How does a small helical protein hold on to a surface made mostly of loops? This site offered nonpolar patches of proline, methionine and leucine, interspersed with histidines, exposed backbone and a few charges. A binder had to cover the greasy parts while finding partners for the polar groups it buried. The target was a bacterial CHRD domain-containing protein, and the binder a 90-residue miniprotein.

The target sequence: MTVSLGQQNGSGESGSATLTKVGDRTKVVINLQSSSATAISQPAHIHKGSCAKLDPTPQYALTNVRVGKSTTTVNVKLDDLRKGSYAINVHKSMADLKTYVACGDIGSAKPSPSGGSGGYKY

The starting binder: MSYRELVRMAAEAFLNYGGNLEKLLRVIEEMARVIKTGNYTEEEREILEDLLEFLIGFYKYLSTDDKDLKAEFKVEIKKEKKLIERLARQ

Predicted starting complex, target first:
């Protein structure tokens, strides 16, 4: 399945994540494109909630996005991610985890959140 | 300062300076200055900048009362702990 990753906080970073079933685990491949220079290494996680209302405590860690790419196999079933309420979130940098740069909702391609600017403020 | 010396300095700061924010900040500032002026390969710069950003995040983790930021950074610490411990031995 493919999750669209929309920019956050005017980052200019967007792209997609591909989630593939691997036995009882899930392979997550992030591809981001950027219109400007970004940090070399950007932390990424799966969080509970949606991009509009994200639980800031990460549930699963992903490898950092480097040169627009991240590949991780996480110990959770794809069906559980789809049936739950989860989002893929990319942070600006290790030095600035509070600033989000890209996010996408897992399991719901459903209506865009209305008030979509501003992101999280921590 | 050589690449290996900088990596060791960053790793030692993570392992030893969690109880002394002033010393940690001095290492961050010195590392930032040396990376800017030093002659490193492209790959070496990538690693050094990652380590610098990690130390800055660690400083914020130690100095903040924001529980959500702490929870996020704890995940990052677990991700990188084995690598940083290995680097400290070199």
């Amino acid at each position: 399945m493919t999750v669209s990753l929309g920019q956050q906080n005017g980052s200019g970073e967007s792209g997609s994540a591909t989630l593939t079933k691997v036995g009882d685990r899930t392979k997550v491949v992030i591809n981001l494109q950027s219109s400007s220079a970004t940090a070399i290494s950007q932390p990424a996680h799966i969080h509970k909630g949606s991009c509009a209302k994200l639980d800031p405590t990460p549930q699963y860690a992903l490898t950092n996005v480097r040169v627009g790419k991240s590949t991780t196999t996480v110990n959770v079933k794809l069906d559980d991610l789809r049936k739950g309420s989860y989002a893929i979130n990319v942070h600006k940098s290790m030095a600035d985890l509070k600033t989000y740069v890209a996010c996408g909702d897992i399991g719901s391609a459903k209506p865009s959140p209305s008030g979509g600017s501003g992101g999280y403020k921590y | 300062m050589s690449y290996r010396e900088l990596v060791r300095m960053a790793a030692e700061a993570f392992l030893n300076y969690g109880g002394n924010l002033e010393k940690l900040l001095r290492v961050i500032e010195e590392m930032a200055r040396v990376i800017k002026t030093g002659n490193y390969t492209e790959e070496e710069r990538e690693i050094l900048e990652d380590l610098l950003e990690f130390l800055i995040g660690f400083y914020k983790y130690l100095s903040t009362d924001d529980k959500d930021l702490k929870a996020e950074f704890k995940v990052e610490i677990k991700k990188e702990k084995k690598l940083i411990e290995r680097l400290a031995r070199q």

Every structure and every change in binding described here was computed, and none was measured at the bench.

The binder met the target mainly through two helices. Helix 3 lay against the target's I40, M94 and A95, while helix 4 ran past its P56, P58, H45 and L97. A script chose the mutations, always in the binder, and each candidate was built on the best design so far and compared with it.

We begin with E72->P, in helix 4. The glutamate had rested against the target's P56 and P58 and hydrogen-bonded to its Y100. The predicted outcome for binding was an improvement, and the mutation was kept. Proline gave up the hydrogen bond but touched the target's P58, H91 and L97. Although proline often strains a helix, its compact, uncharged ring probably suited this largely nonpolar patch better than a carboxylate.

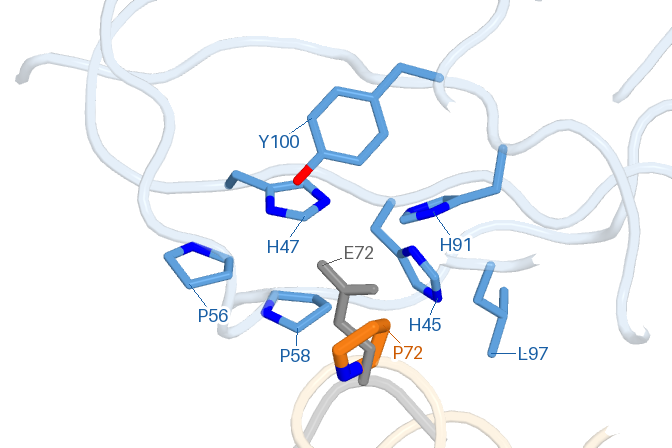
E72->P near the target's P58, H91, L97 and Y100, with the old side chain gray, the new one orange and target residues blue. Dashes in these pictures mark polar contacts in a single prediction; the text follows the consensus of the predictions, so the two can differ.

Next came E29->K + D68->N. E29, in helix 2, had no steady target contact, and D68, in helix 4, leaned on the target's P56. With this pair, the binder was predicted to grip better, and both were carried forward. K29 stayed off the interface, while N68 only brushed the target's P56, L97 and K98. Shedding negative charge may have helped, but the contacts offered no clear explanation.

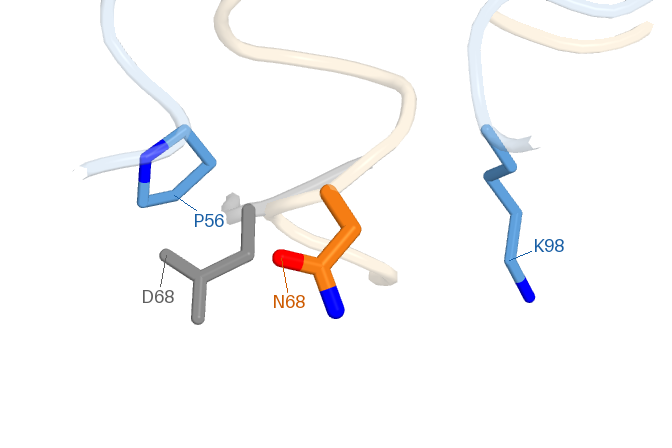
D68->N beside the target's P56 and K98.

Helix 4 was then modified through A71->V + F73->Y, where alanine had touched the target's T57 and phenylalanine its M94 and L97. Predicted affinity fell. Both contacts survived, and the tyrosine added a hydrogen bond to the backbone of the target's A95. However, the binder's D66 lost its salt bridge to K98, and its P72 left H91 and L97. The added bulk may have shifted the helix.

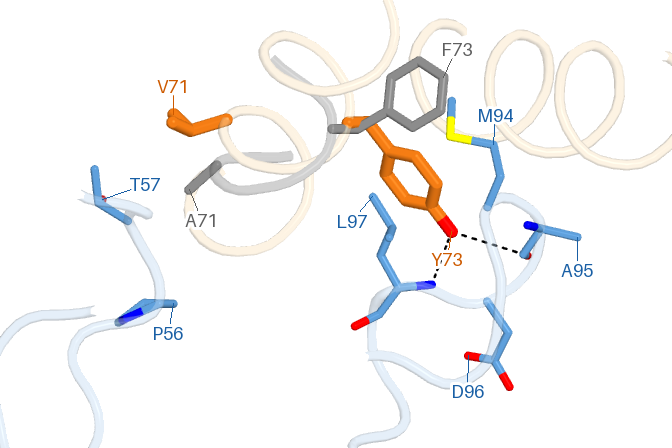
F73->Y and A71->V with the target's T57, M94, A95 and L97.

In E53->R + P72->I, the helix 3 glutamate had hydrogen-bonded to the target's S93 and A95 backbone, and the proline had met P58, H91 and L97. This candidate was expected to bind less avidly. Isoleucine kept the proline's neighbours, while arginine lay against the target's I40 and A95 without those hydrogen bonds. Either mutation could have been responsible.

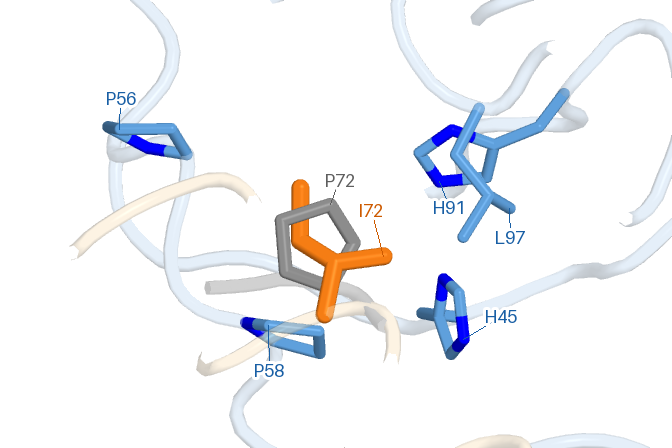
P72->I among the target's P58, H91 and L97.

A single change, E53->V, replaced that same hydrogen-bonding glutamate. The computed outcome was a decline in binding. Valine touched the target's M94 and A95, but a short, branched side chain, itself a modest helix former, apparently offered too little to repay the lost polar contacts.

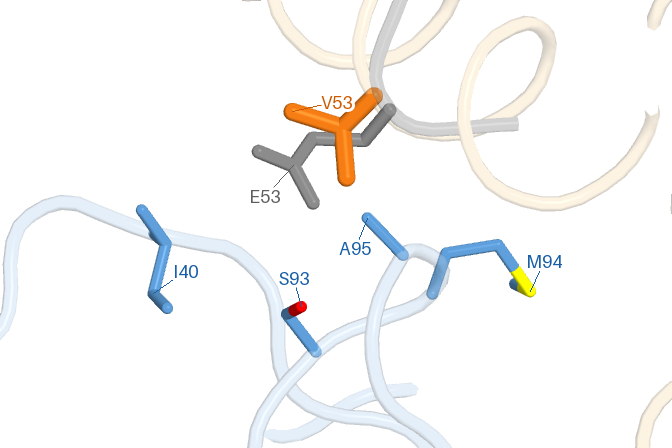
E53->V near the target's S93, M94 and A95.

One turn along helix 3, G57->V replaced a glycine that had grazed the target's M94 and A95. With it, the modelled grip was far worse. No reliable binding arrangement emerged, so there were no new contacts to read. The likely reason was room: having no side chain let the helix approach the target's loop closely.

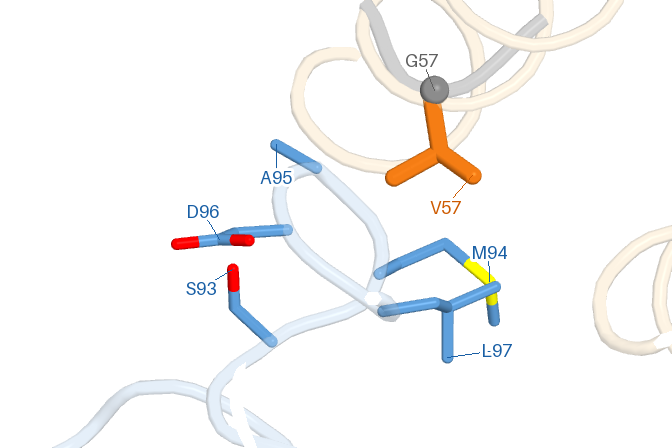
G57->V laid onto the earlier design's pose, by the target's M94 and A95.

The binder was next modified through L69->K, at a helix 4 leucine in light contact with the target's K98. Its predicted affinity fell steeply, and the model could not place it with confidence. A positive charge beside the target's lysine may have been repelled, or the leucine may have been needed to support the binder's own fold.

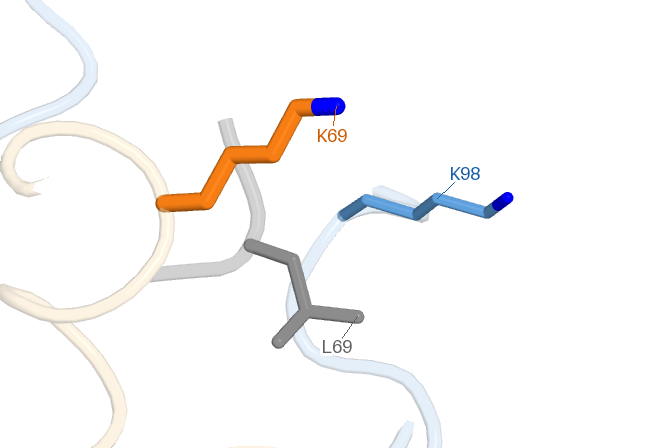
L69->K beside the target's K98.

G57->L + N68->D changed the glycine near the target's M94 and A95, along with the asparagine that skimmed P56, L97 and K98. This candidate was expected to bind far less avidly, and its position on the target was uncertain. The result fitted the idea of crowding at position 57, although leucine was not tested alone.

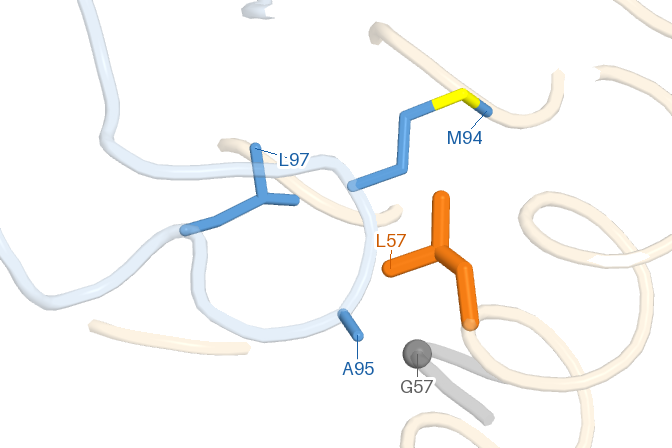
G57->L near the target's M94, A95 and L97.

Another candidate combined N68->D, at that lightly engaged asparagine, with K79->R. The helix 4 lysine had hydrogen-bonded to the target's N64 and L62 backbone. The predicted outcome was a decline. Arginine kept both interactions and aspartate touched the target's K98, so the contacts left the loss unexplained.

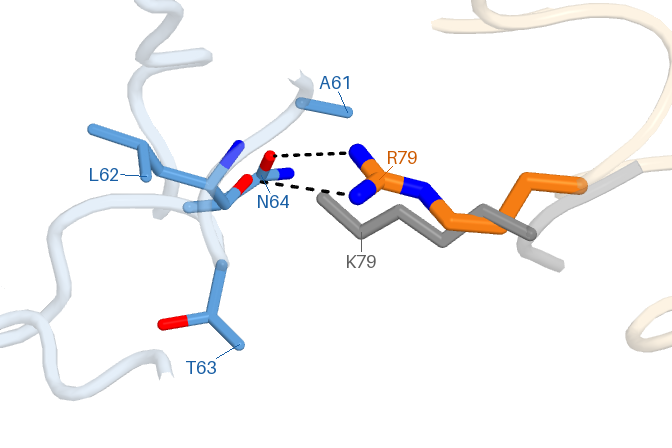
K79->R by the target's L62 and N64.

In A71->F + E76->M, both on helix 4, the alanine had sat against the target's T57, while the glutamate had hydrogen-bonded to H45 and touched M94. With these mutations, the binder was predicted to grip far worse, and no dependable complex was found. Methionine could not reproduce the carboxylate's hydrogen bond, and phenylalanine may have been too large for its place.

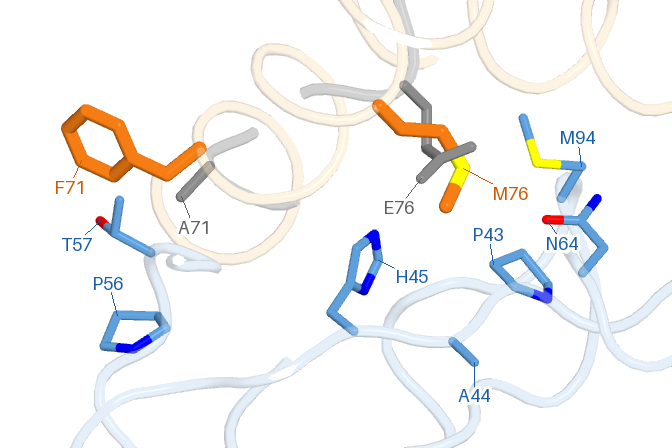
E76->M and A71->F with the target's H45, T57 and M94.

E76->A modified that glutamate alone, the partner of the target's H45 and M94. Computed affinity fell sharply, again without a trustworthy pose. Alanine sits comfortably in helices, so the loss most likely reflected the missing side chain, with its reach and its hydrogen bond to the histidine.

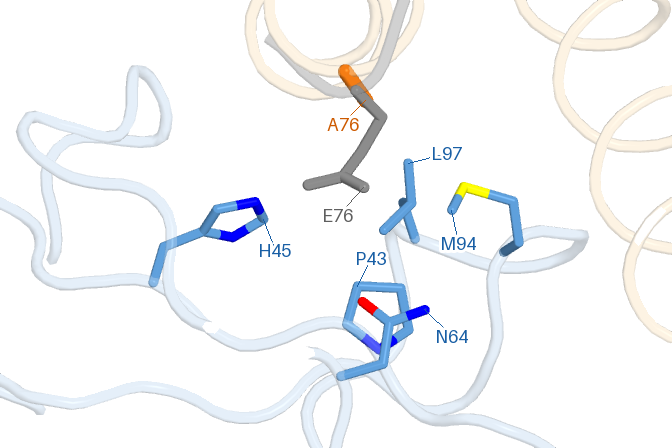
E76->A laid onto the earlier design's pose, near the target's P43, H45 and M94.

Then came F54->Y + P72->V. The helix 3 phenylalanine had lain against the target's M94, and the proline against P58, H91 and L97. The candidate was expected to bind much less avidly. Tyrosine still met M94, but valine missed H91, and the binder lost both its D66 salt bridge to K98 and its A71 contact with T57. Helix 4 may have seated differently, through either mutation.

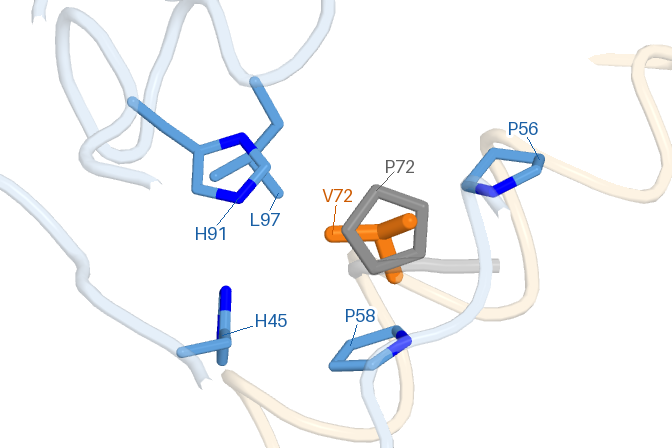
P72->V with the target's P58, H91 and L97.

F54->Y + L69->Y altered the phenylalanine on the target's M94 and the leucine at the edge of its K98. The modelled outcome was a large decline. Y54 kept its contact, and Y69 reached the target's D96 and L97 and hydrogen-bonded to the M94 backbone. These additions did not explain the loss. Burying a hydroxyl at position 54 was a plausible cost shared with the previous candidate, though never isolated.

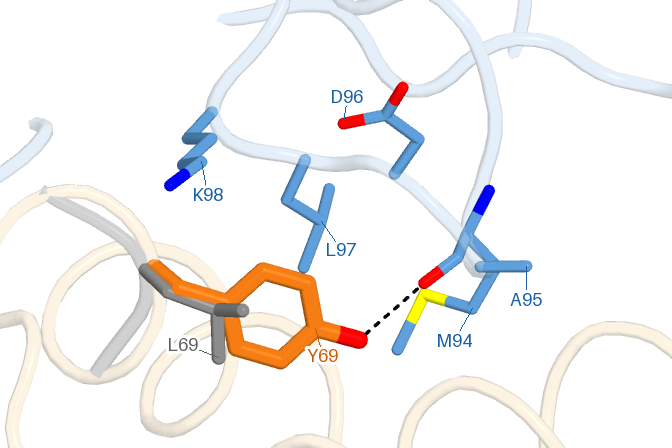
L69->Y along the target's M94, D96, L97 and K98.

E53->F + F73->A changed the glutamate bonded to the target's S93 and A95, and the phenylalanine resting on its M94 and L97. With this pair, the binder was predicted to grip far better, and it became the best design so far. F53 lay across S93 and A95, while A73 made only glancing contact with M94 and L97. The binder's K67 now reached P56 and its E76 settled against P43 and H45, although P72 left L97. Perhaps the ring covered the loop as valine could not, while the smaller residue 73 let helix 4 settle. Neither mutation could be credited alone.

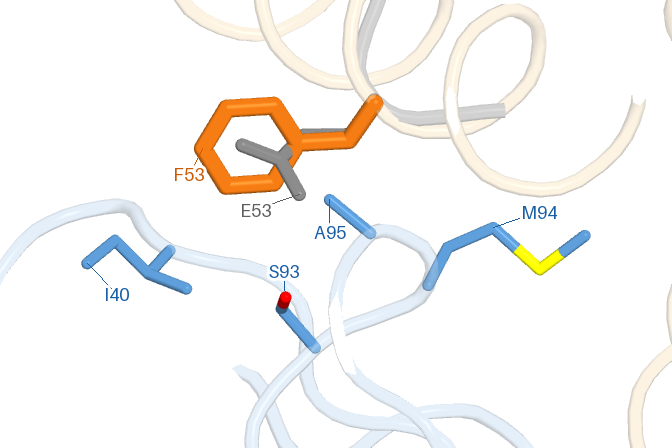
E53->F near the target's S93, M94 and A95.

On this new background, F53->G + N68->D replaced the ring over the target's S93 and A95 and the asparagine near P56, L97 and K98. Predicted affinity fell. Glycine scarcely reached M94 and A95, aspartate touched P56, and the binder's K67 lost its contact with that proline. Less coverage of the loop was a reasonable explanation, though the aspartate may have contributed.

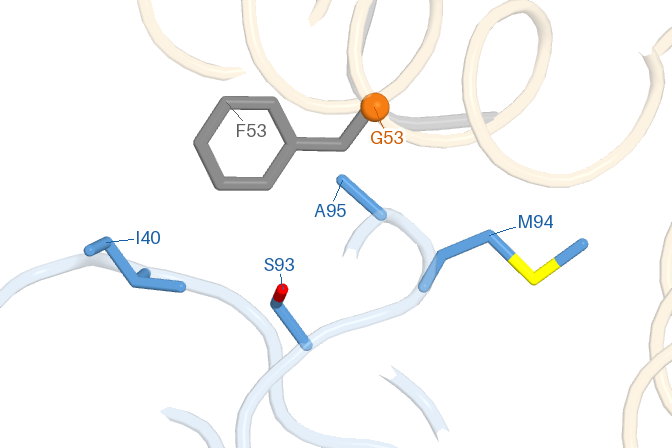
F53->G by the target's S93, M94 and A95.

K67->E + E76->R reversed two charges on helix 4. The lysine had touched the target's P56, and the glutamate had nestled against P43, H45 and M94, hydrogen-bonding to the histidine. This candidate was expected to bind far less avidly, and no convincing pose was obtained. A long cation was probably a poor substitute beside H45, in keeping with E76->A, but the change at position 67 could also have mattered.

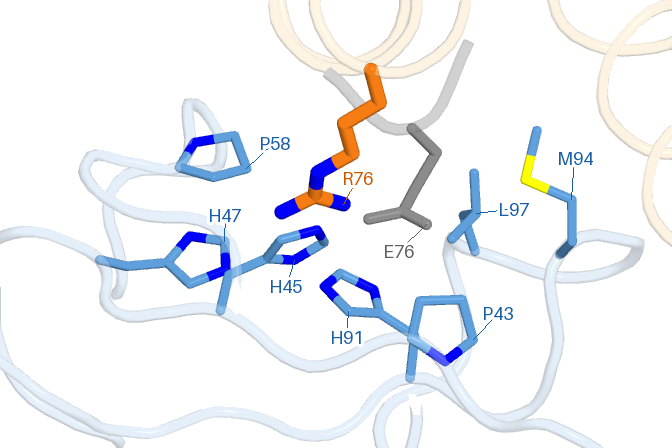
E76->R laid onto the earlier design's pose, near the target's P43, H45 and M94.

A change was then made at the helix 4 valine resting on the target's P58: V75->S. The predicted outcome was a large decline, with the binder no longer reliably placed. A small, polar serine presumably could not supply the nonpolar surface that valine had presented to the proline ring.

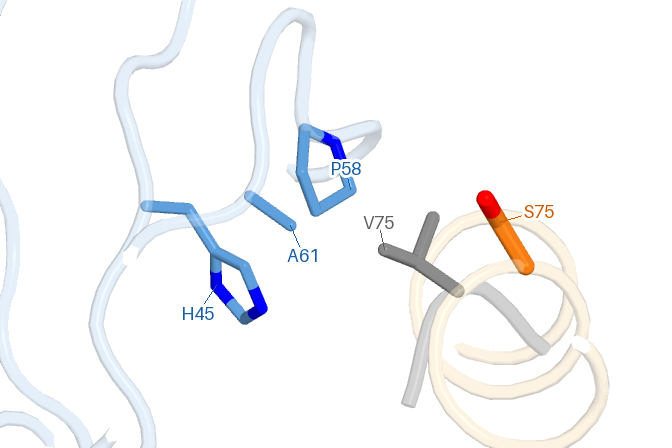
V75->S laid onto the earlier design's pose, beside the target's P58.

In F53->A + L69->W, the phenylalanine had covered the target's S93 and A95, and the leucine had touched K98. With these mutations, the modelled grip was worse. Tryptophan spread along the target from A95 to K98, but alanine hardly met M94 and A95, and the binder's K67 came away from P56. The new contacts seemingly failed to compensate for the missing ring, or were themselves awkward.

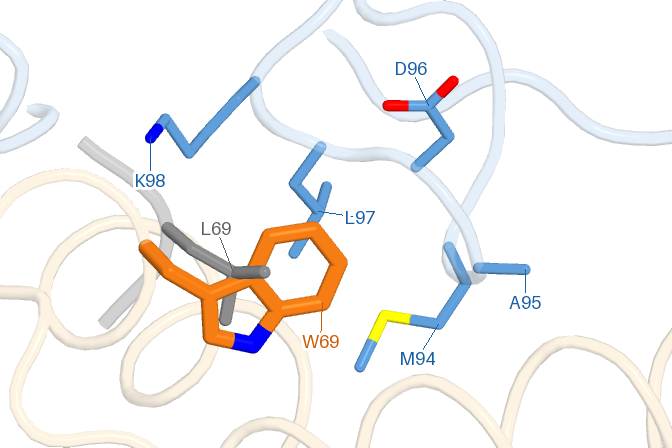
L69->W along the target's A95, D96, L97 and K98.

The binder was also modified through K67->R, at the lysine touching the target's P56. Its predicted affinity held about steady, and lysine was retained. Arginine formed a salt bridge with the target's D55 and a hydrogen bond to T57. At this probably exposed edge, competition from water may have left those bonds worth about as much as the contact they replaced.

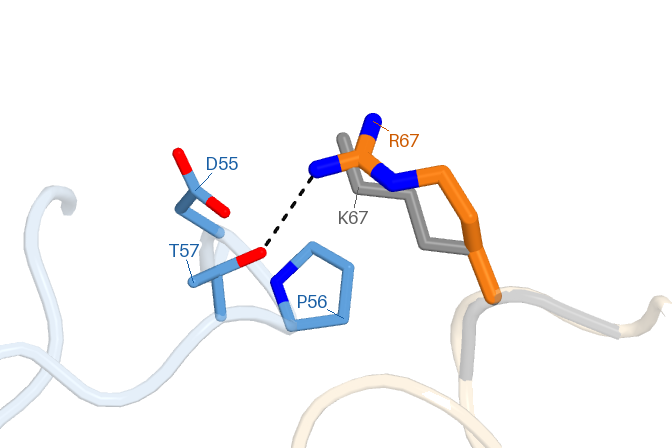
K67->R with the target's D55, P56 and T57.

The best design overall therefore carried E29->K + E53->F + D68->N + E72->P + F73->A. It was predicted to bind far better than the starting design, with a confidently modelled interface.

Its sequence: MSYRELVRMAAEAFLNYGGNLEKLLRVIKEMARVIKTGNYTEEEREILEDLLFFLIGFYKYLSTDDKNLKAPAKVEIKKEKKLIERLARQ

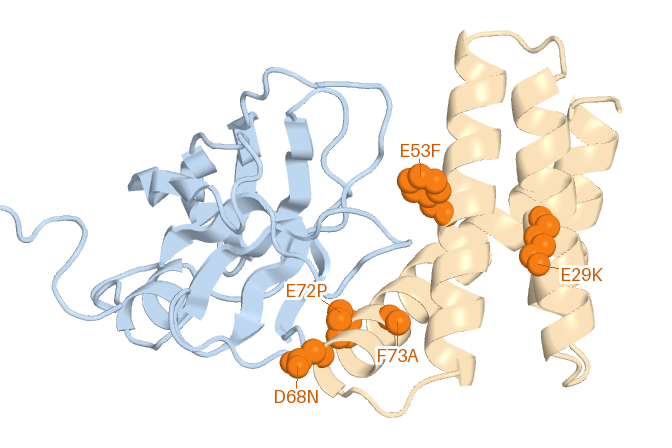
The final complex, with the target pale blue, the binder pale orange and the side chains that differ from the start as orange spheres.

So what did this target want? On the binder's helix 4, the predictions favored a glutamate at 76 to hydrogen-bond with the target's H45, a nonpolar valine at 75 against P58, and a compact proline at 72 against P58 and H91. On helix 3, they favored glycine at 57, close to the target's M94 and A95, and an aromatic ring at 53 over S93 and A95, combined with a small alanine at 73 on the neighbouring helix.

Around this core, the favored design kept F54 on the target's M94, L69 beside K98 and A71 against T57. Its polar contacts joined the binder's D50 to the target's R66, D66 to K98, K60 to the A95 backbone, and K79 to N64 and the L62 backbone, though their individual worth was not established. Position 67 accepted either lysine or arginine.

The predictions argued most clearly against adding bulk at 57, placing lysine at 69, trimming the glutamate at 76 or putting serine at 75. Tyrosine at 54, larger residues at 69 or 71, and a return to aspartate at 68 also accompanied predicted losses, but only in combination with other mutations. Extra hydrogen bonds and contacts did not guarantee a gain, and the models seemed to favor side chains sized to let both helices sit close against the target's loops.